# Nanobody variants against a Shewanella YqcC-like domain-containing protein

The nanobody covers a surface of the Shewanella YqcC-like domain-containing protein where helices, rich in aromatic and aliphatic side chains, meet a proline-containing loop. All structures described here, and all gains, losses and neutral effects, are computational estimates rather than measurements.

Target sequence: MSLYTEKQLRLIEAELKRLQLWQDQPPSAEAMADPTPFACESMTFEQWLQFIFLPKMGEIIAVNGALPSQIALTPMAEHVWQGRAEMRVLITIINQLDEHLSGSN

Starting nanobody: EVQLVESGGGVVQPGGSLRLSCAASGSTFIILDVYWYRQAAGIERELIATIDFVGDTKYVDSVKGRFTISRDNSENTMYLQMNSLRAEDTGLYYCAAQIFAGEYAHAYWGQGTLVTVSS

Structure prediction before any mutation:
């Protein structure tokens, strides 16, 4: 288990909250429960981070499971938040996570 | 614009193997969850295998142990290795994926590739 990974996940959560992107209400219960491709059609990248990515990574860490490599979140973060200077800290945190997860190849 | 294109279908004898590919192309995108579906004549399309962005897989019982879904994130290509094929596996196989290609994730579907298992 990587303490660095846990730290980076908590930093992502904290930054989403600071930016007022953390939502109290999840996407519809129907969308969250259905594994079909249509379940995420209206989900933004920040919603996916909050409701899918962070919980899934937390589950893996909780059972001391194998963390994924080569997720490559950074290109998408840079793309969707292009030109938004306020997102720079969050993009940096995501990039540090990407590099850490890919560094054991 | 992102496109998914399946390949690798064909005619094979019972007990044989095929490897299906699903290649994603386009500019800047990230592939989240990936799905393989199949559709036999006169039957609704069924989900048979999934692989999520962290590599966790799920299979329906009828293919478990015979089929393996995998992904190569560096090539944006997803695979379905089909071993020990049976006549009942005959059908049109589709890949589908949740993909970010802009601000929102969207569902994308391939056109399908035909698998025929006959002696």
């Amino acid at each position: 288990m990587s303490l660095y990974t846990e730290k980076q996940l908590r930093l992502i959560e904290a930054e989403l909250k600071r930016l007022q992107l953390w939502q109290d209400q999840p996407p519809s219960a129907e969308a969250m429960a259905d594994p079909t491709p249509f379940a995420c059609e209206s989900m933004t990248f920040e919603q996916w981070l909050q409701f899918i990515f962070l919980p899934k990574m937390g589950e893996i860490i909780a059972v001391n499971g194998a963390l994924p490599s080569q997720i490559a979140l950074t290109p998408m973060a840079e793309h969707v938040w292009q030109g938004r200077a306020e997102m720079r800290v969050l993009i940096t945190i995501i990039n540090q996570l990407d590099e850490h997860l890919s560094g054991s190849n | 614009e992102v496109q998914l294109v399946e390949s690798g279908g064909g005619v094979v004898q019972p007990g044989g193997s095929l490897r299906l590919s699903c290649a994603a192309s386009g500019s800047t995108f990230i592939i989240l969850d990936v799905y393989w579906y199949r559709q036999a004549a006169g039957i609704e399309r069924e989900l048979i295998a999934t692989i999520d962005f962290v590599g966790d897989t799920k299979y329906v019982d009828s293919v478990k142990g015979r089929f393996t879904i995998s992904r190569d994130n560096s090539e944006n290509t997803m695979y379905l290795q089909m071993n020990s094929l049976r006549a009942e596996d005959t059908g049109l196989y589709y890949c589908a994926a949740q993909i970010f290609a802009g601000e929102y994730a969207h569902a994308y579907w391939g056109q399908g590739t035909l698998v025929t298992v006959s002696s």

Residues are numbered sequentially along each chain, not by an antibody scheme. At the start, nanobody CDR1 reaches target W48, L73, M76 and H79 and the loop around P35. CDR2 surrounds target K56, and CDR3 runs along the target from P37 to W48. Each variant mutates the current lead, initially this starting nanobody, and is compared with it.

(1) Scoring Y35→M with F53→M suggests essentially unchanged predicted binding. In CDR1, methionine 35 keeps contact with target P37 but loses the tyrosine's contacts with P35 and T36, including a hydrogen bond to the P35 backbone. In CDR2, methionine 53 stays against target W48 and exchanges target F53 and K56 for I71 and L73. The new nonpolar contacts may offset the losses. Neither mutation is kept.

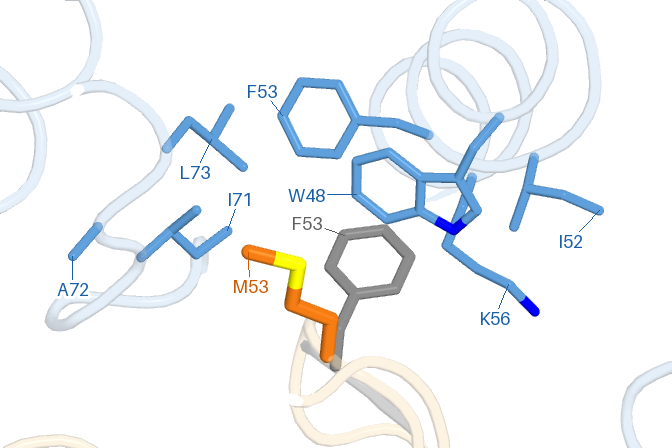
F53→M near target W48, F53, I71 and L73, with the old side chain gray, the new one orange and target residues blue. Dashes in these pictures mark polar contacts in a single prediction; the text goes by what most predictions agree on, which may be fewer bonds.

(2) For I30→F, the prediction is an improvement. In CDR1, isoleucine touches only target L73 and M76, whereas phenylalanine also reaches W48, I71 and A72. The larger ring probably covers this hydrophobic patch more fully. The backbone of nanobody A101 also gains a hydrogen bond to target H79. This variant becomes the current lead.

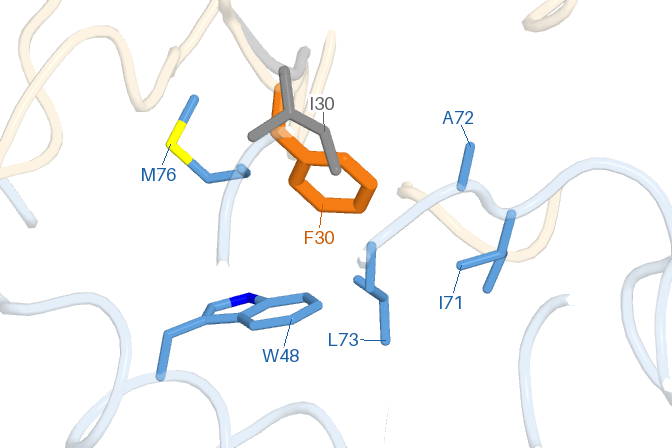
I30→F with target W48, I71, A72, L73 and M76.

(3) Predicted affinity with Q98→K and A101→S, both in CDR3, improves on the current lead. There, glutamine 98 bonds to the target T36 backbone and lies against P37 and C40. Lysine instead hydrogen-bonds to the backbone of target A31 and A33, plausibly because its long chain carries an amine within reach of their carbonyls. Serine 101 only grazes target H79, without the earlier hydrogen bond. Nearby, nanobody Y37 replaces Y35 in bonding to the target P35 backbone, and Y35 trades target T36 for D34. Both mutations are carried forward, their separate contributions unresolved.

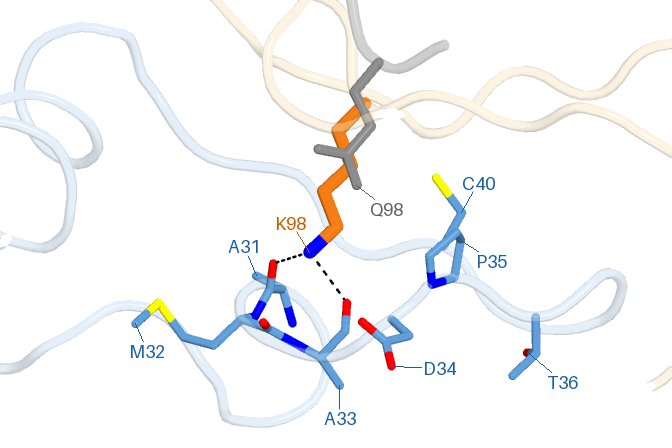
Q98→K with target A31, A33, T36 and C40.

(4) Binding after T28→V is predicted to be weaker. This CDR1 threonine rests against target H79, while valine, with a methyl in place of the hydroxyl, finds no lasting partner. Nanobody F29 takes up contact with target M76 and H79, and nanobody F30 loses M76, a rearrangement that may cost more than it returns. T28 stays.

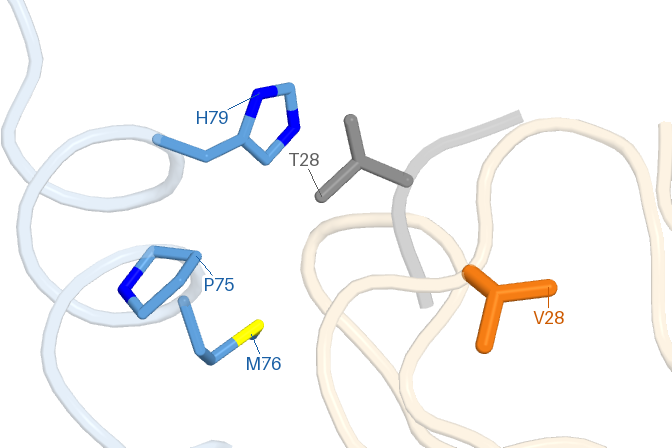
T28→V with target P75, M76 and H79.

(5) Modelling F100→Y suggests poorer binding to the target. The CDR3 ring keeps its contacts with target M43, T44, F45, W48 and M76, and tyrosine adds hydrogen bonds to the M43 and T44 backbone. Despite further gains nearby, nanobody Y37 and K98 lose their bonds to target P35 and A31, and nanobody Y35 leaves target D34. Accommodating the hydroxyl may loosen the hold on that stretch. F100 is retained.

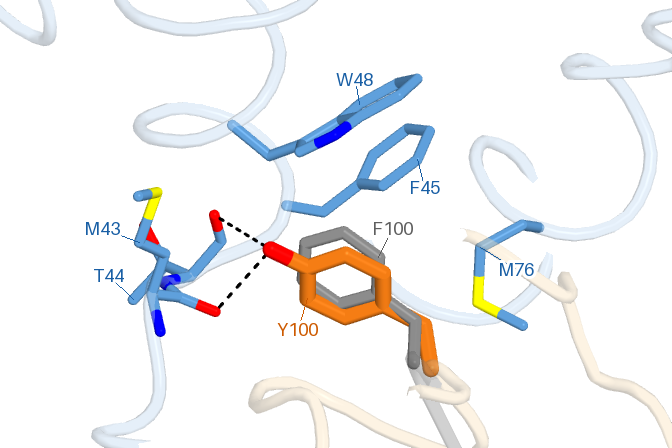
F100→Y with target M43, T44, F45, W48 and M76.

(6) F53→V amounts to a predicted setback. The nanobody's phenylalanine spans target W48, I52, F53 and K56, but valine reaches only W48. The short, branched side chain appears unable to cover this helical surface, whereas the longer methionine of variant 1 finds alternative partners. The current lead stands.

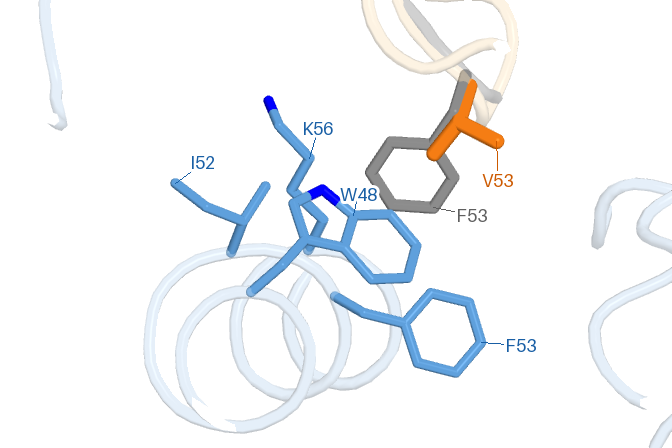
F53→V with target W48, I52, F53 and K56.

(7) Predicted affinity with Y35→H and F100→T falls far below that of the current lead. Nanobody Y35 normally meets target D34 and P35, and F100 sits among target M43, T44, F45, W48 and M76. The variant cannot be placed reliably, so its contacts are unknown. A small, polar threonine is probably a poor substitute for the ring, though histidine may share the blame. Both are discarded.

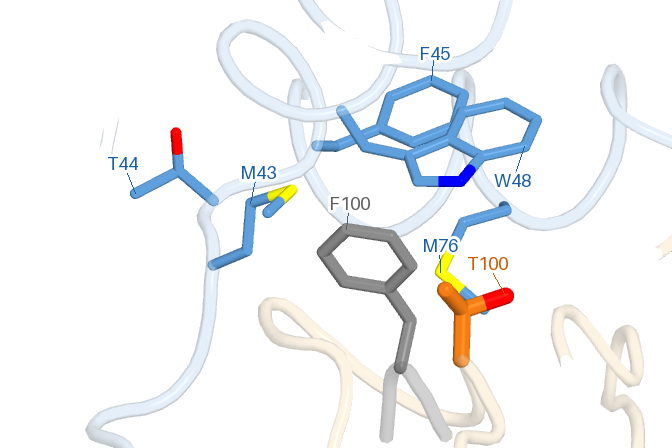
F100→T with target M43, T44, F45, W48 and M76.

(8) Binding after V54→L, A96→M and A105→W is computed to be much weaker. Leucine 54 keeps valine's contacts with target K56, I60 and P68, while methionine 96 loses alanine's marginal contact with target P35. Tryptophan 105 lies against target M43 but gives up the backbone-to-backbone hydrogen bond to it. The nanobody also loses its links from Y35 to target D34, D56 to target K56 and K98 to target A31. Added bulk in CDR3 may be responsible. None of the mutations is kept.

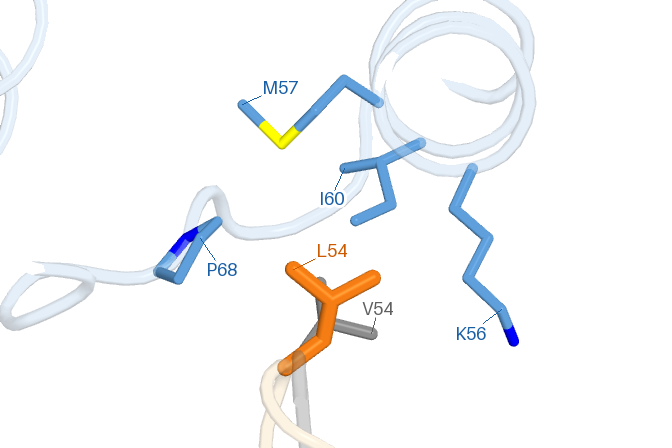
V54→L with target K56, M57, I60 and P68.

(9) Modelling F30→M, L32→P and A105→L suggests better binding to the target. Methionine 30 retains target W48 and L73, releases I71 and M76, and adds F45. Proline 32 touches target W48 as leucine does, and may stiffen CDR1. Leucine 105 preserves the backbone hydrogen bond with target M43 and adds nonpolar contact with it. Nanobody F29 now meets target M76 and H79, T28 leaves H79, and nanobody E103 reaches target V80. The gain belongs to the combination, and all three mutations enter the current lead.

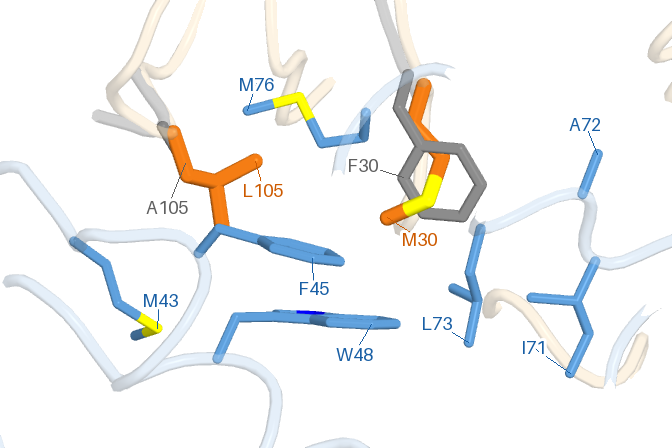
F30→M and A105→L with target M43, F45, W48, L73 and M76.

(10) For Y35→T with F100→L, the prediction is a large setback. Threonine 35 only skims target D34 and P35, against which tyrosine rests. Leucine 100 keeps target F45 and M76 but loses T44 and W48. Both side chains shrink, and new contacts elsewhere, such as nanobody L105 with target W48, apparently fail to compensate. The variant is dropped.

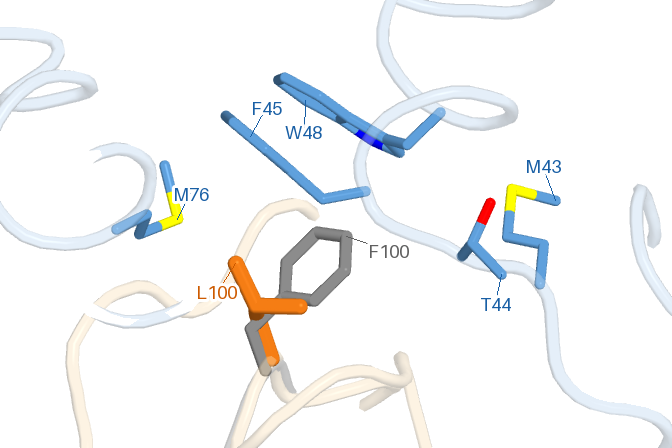
F100→L with target T44, F45, W48 and M76.

(11) Predicted affinity with D56→Y and K98→M declines sharply from the current lead. Aspartate 56 forms a salt bridge with target K56, and lysine 98 bonds to the backbone of target A31 and A33. Neither uncharged replacement holds a stable contact. The nanobody shifts, and its Y35 and Y37 lose their hold on target D34 and P35. Loss of the polar anchors is a likely cause, and both original residues remain.

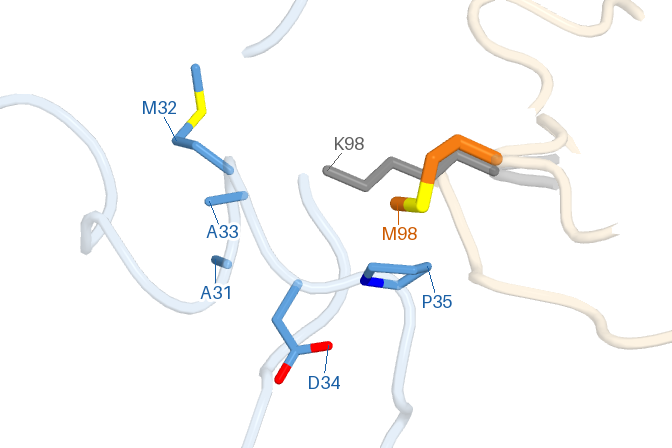
K98→M with target A31, A33, D34 and P35.

(12) Binding after V54→L and Y104→H is expected to be about the same. Leucine 54 meets target K56, I60 and P68 as valine does, and histidine 104 in CDR3 keeps target T44 but loses S42. The salt bridge from nanobody D56 to target K56 also disappears, which suggests that it is dispensable and that K98→M may be the costlier mutation in variant 11. The current lead is unchanged.

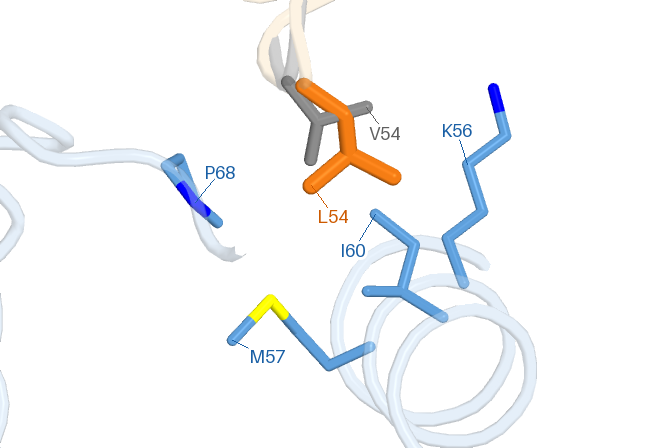
V54→L beside target K56, M57, I60 and P68.

(13) Scoring Y35→L with F100→M suggests much poorer predicted binding. Leucine 35 preserves the contacts with target D34 and P35, but methionine 100 holds only target F45 and M76, losing T44 and W48. This repeats the loss in variant 10 and points to the missing ring at position 100, although neither variant isolates it. Both mutations are rejected.

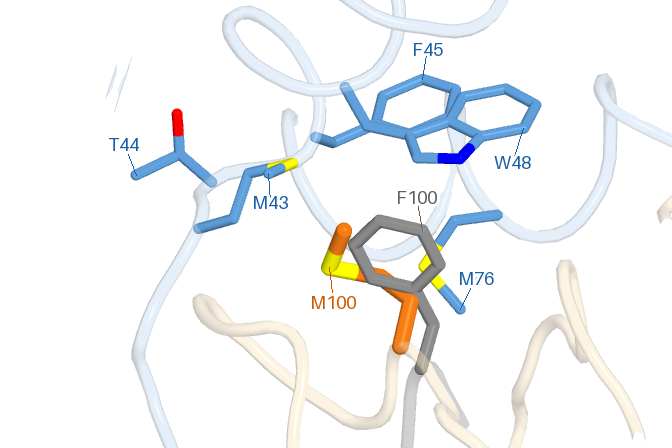
F100→M with target T44, F45, W48 and M76.

(14) G102→L amounts to a large predicted setback. This CDR3 glycine lies at the edge of contact with target M76 and H79, and leucine merely brushes those residues and V80. Nanobody Y35 loses target D34, but such small changes do not explain the size of the drop. The loop may need a backbone shape that glycine adopts more easily. G102 stays.

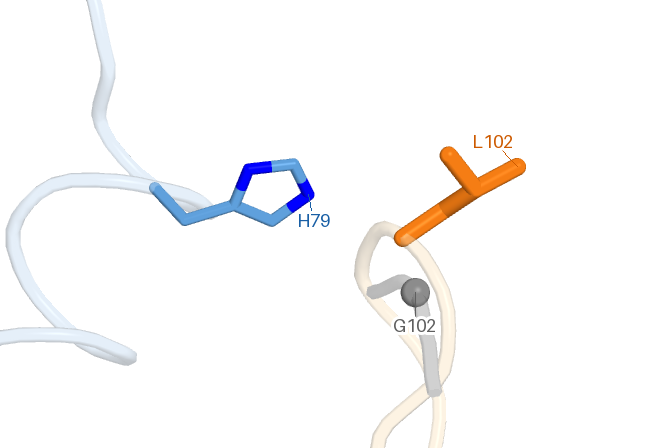
G102→L near target H79.

(15) Predicted affinity with D52→E, V54→L and E103→K declines from the current lead. Glutamate 52 preserves the salt bridge with target K56, and leucine 54 adds target F53 and M57 to valine's contacts. Lysine 103 replaces glutamate's contact with target V80 by glancing approaches to M43, T44, F45 and V80. Nanobody F53 exchanges target K56 for L73. Either the charge reversal or crowding in CDR2 could account for the result. Nothing is carried forward.

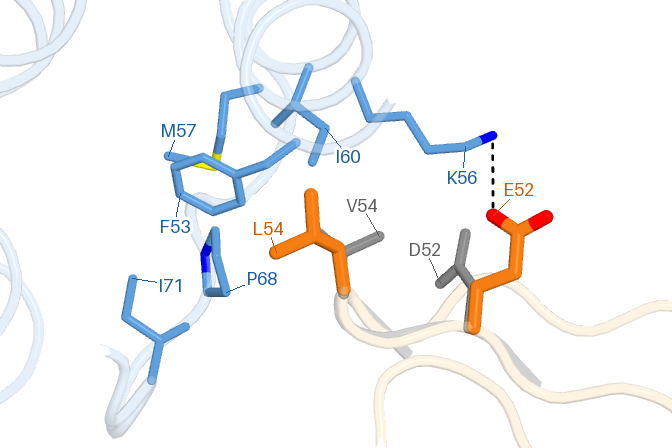
V54→L and D52→E with target F53, K56, M57, I60 and P68.

(16) Binding after Y35→A and F100→W is probably weaker, as modelled. Alanine 35 keeps target P35 and loses D34, while nanobody K98 gains contact with P35. Tryptophan 100 maintains the contacts with target T44, F45, W48 and M76. An aromatic ring thus seems better tolerated here than leucine or methionine, though the accompanying mutations at position 35 differ. The current lead is retained.

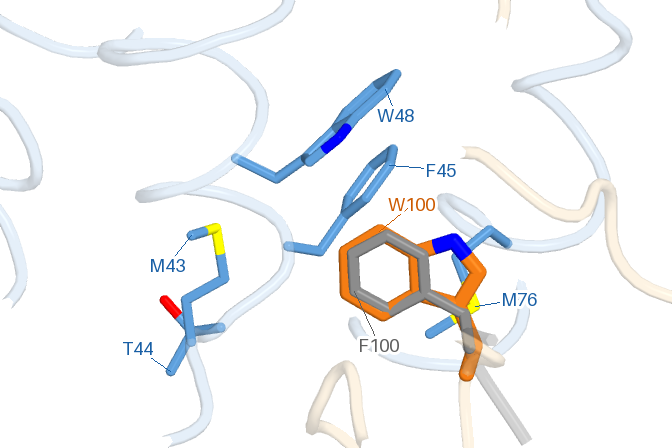
F100→W with target T44, F45, W48 and M76.

(17) Modelling D52→F, G102→H and Y104→N suggests far poorer binding to the target. The mutations remove a carboxylate paired with target K56, add bulk near target M76 and H79, and take away a ring that rests on target S42 and T44. No dependable arrangement of the complex emerges, so the cause is uncertain, although variant 14 suggests that losing the glycine could suffice. All three are discarded.

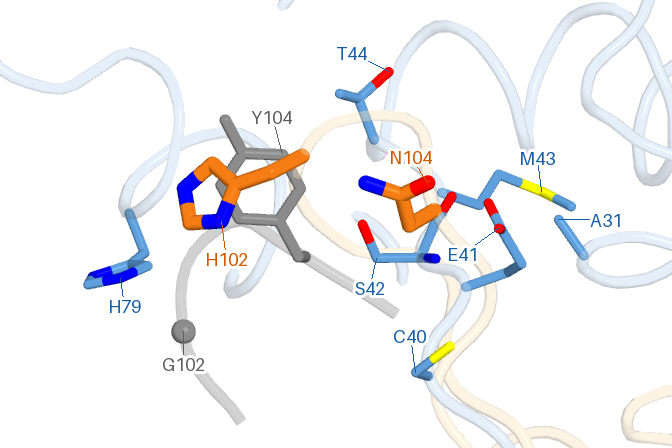
G102→H and Y104→N near target S42, T44 and H79, with the variant laid onto the earlier design's pose.

(18) For F29→Q with K98→Y, the prediction is a large setback. In CDR1, phenylalanine 29 covers target M76 and H79, whereas polar glutamine makes no persistent contact. Tyrosine 98 leans on target P37 in place of lysine's hydrogen bonds to the A31 and A33 backbone. The nanobody adopts a different pose, perhaps because separate holds on the target are released together. Neither mutation is kept.

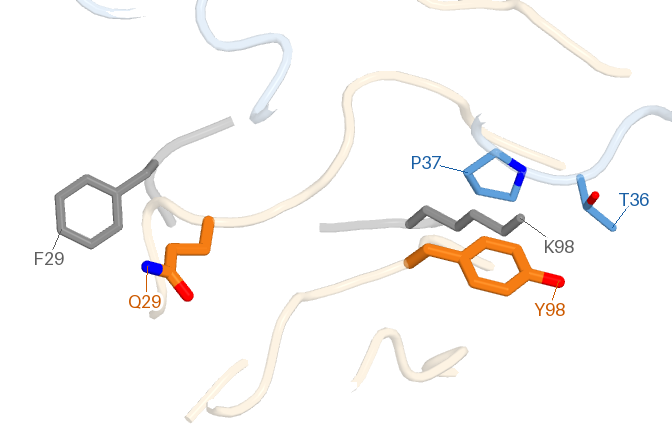
K98→Y and F29→Q with target T36 and P37, the old nanobody being laid onto the new pose.

(19) Predicted affinity with F29→D, M30→L and H106→Y falls far below that of the current lead. Before mutation, F29 meets target M76 and H79, M30 meets target F45, W48 and L73, and H106 in CDR3 meets target S42. The variant's placement is too uncertain to assign contacts. A charged aspartate plausibly suits the surface around M76 poorly, but its effect cannot be separated from the others. The variant is dropped.

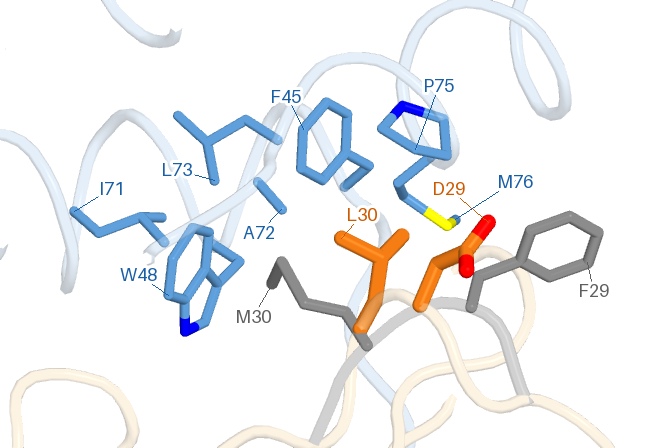
M30→L and F29→D near target F45, W48, L73 and M76, with the variant laid onto the earlier design's pose.

The best design overall is variant 9, which differs from the start by I30→M, L32→P, Q98→K, A101→S and A105→L. Its predicted binding is far better than that of the starting nanobody, and its interface is modelled with moderate confidence.

Final nanobody: EVQLVESGGGVVQPGGSLRLSCAASGSTFMIPDVYWYRQAAGIERELIATIDFVGDTKYVDSVKGRFTISRDNSENTMYLQMNSLRAEDTGLYYCAAKIFSGEYLHAYWGQGTLVTVSS

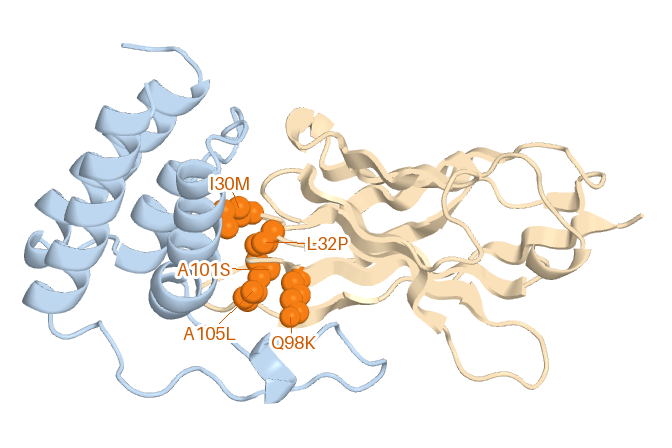
The final complex, with the target pale blue, the nanobody pale orange and the side chains that differ from the start as orange spheres.

The predictions favor a binder that surrounds target F45, W48, L73 and M76 with nonpolar side chains. Nanobody position 100 does best with phenylalanine, and position 53 calls for a large hydrophobic residue. At position 30, phenylalanine improves on isoleucine, and methionine serves in the best combination alongside P32 and L105. Nanobody F29 extends this cover to target H79, and V54 extends it to target I60 and P68.

Around that core, the favored polar contacts run from nanobody K98 to the backbone of target A31 and A33, from framework Y37 to the backbone of target P35, and from nanobody D52 to target K56. Position 105 appears to suit a side chain that meets target M43 while preserving the backbone hydrogen bond, and position 102 is best left as glycine. The predictions argue against valine at 28 or 53, tyrosine at 100 and bulk at 102. Less directly, since the evidence comes from combined mutations, they also disfavor nonaromatic residues at 100, polar residues at 29 and removal of the lysine at 98.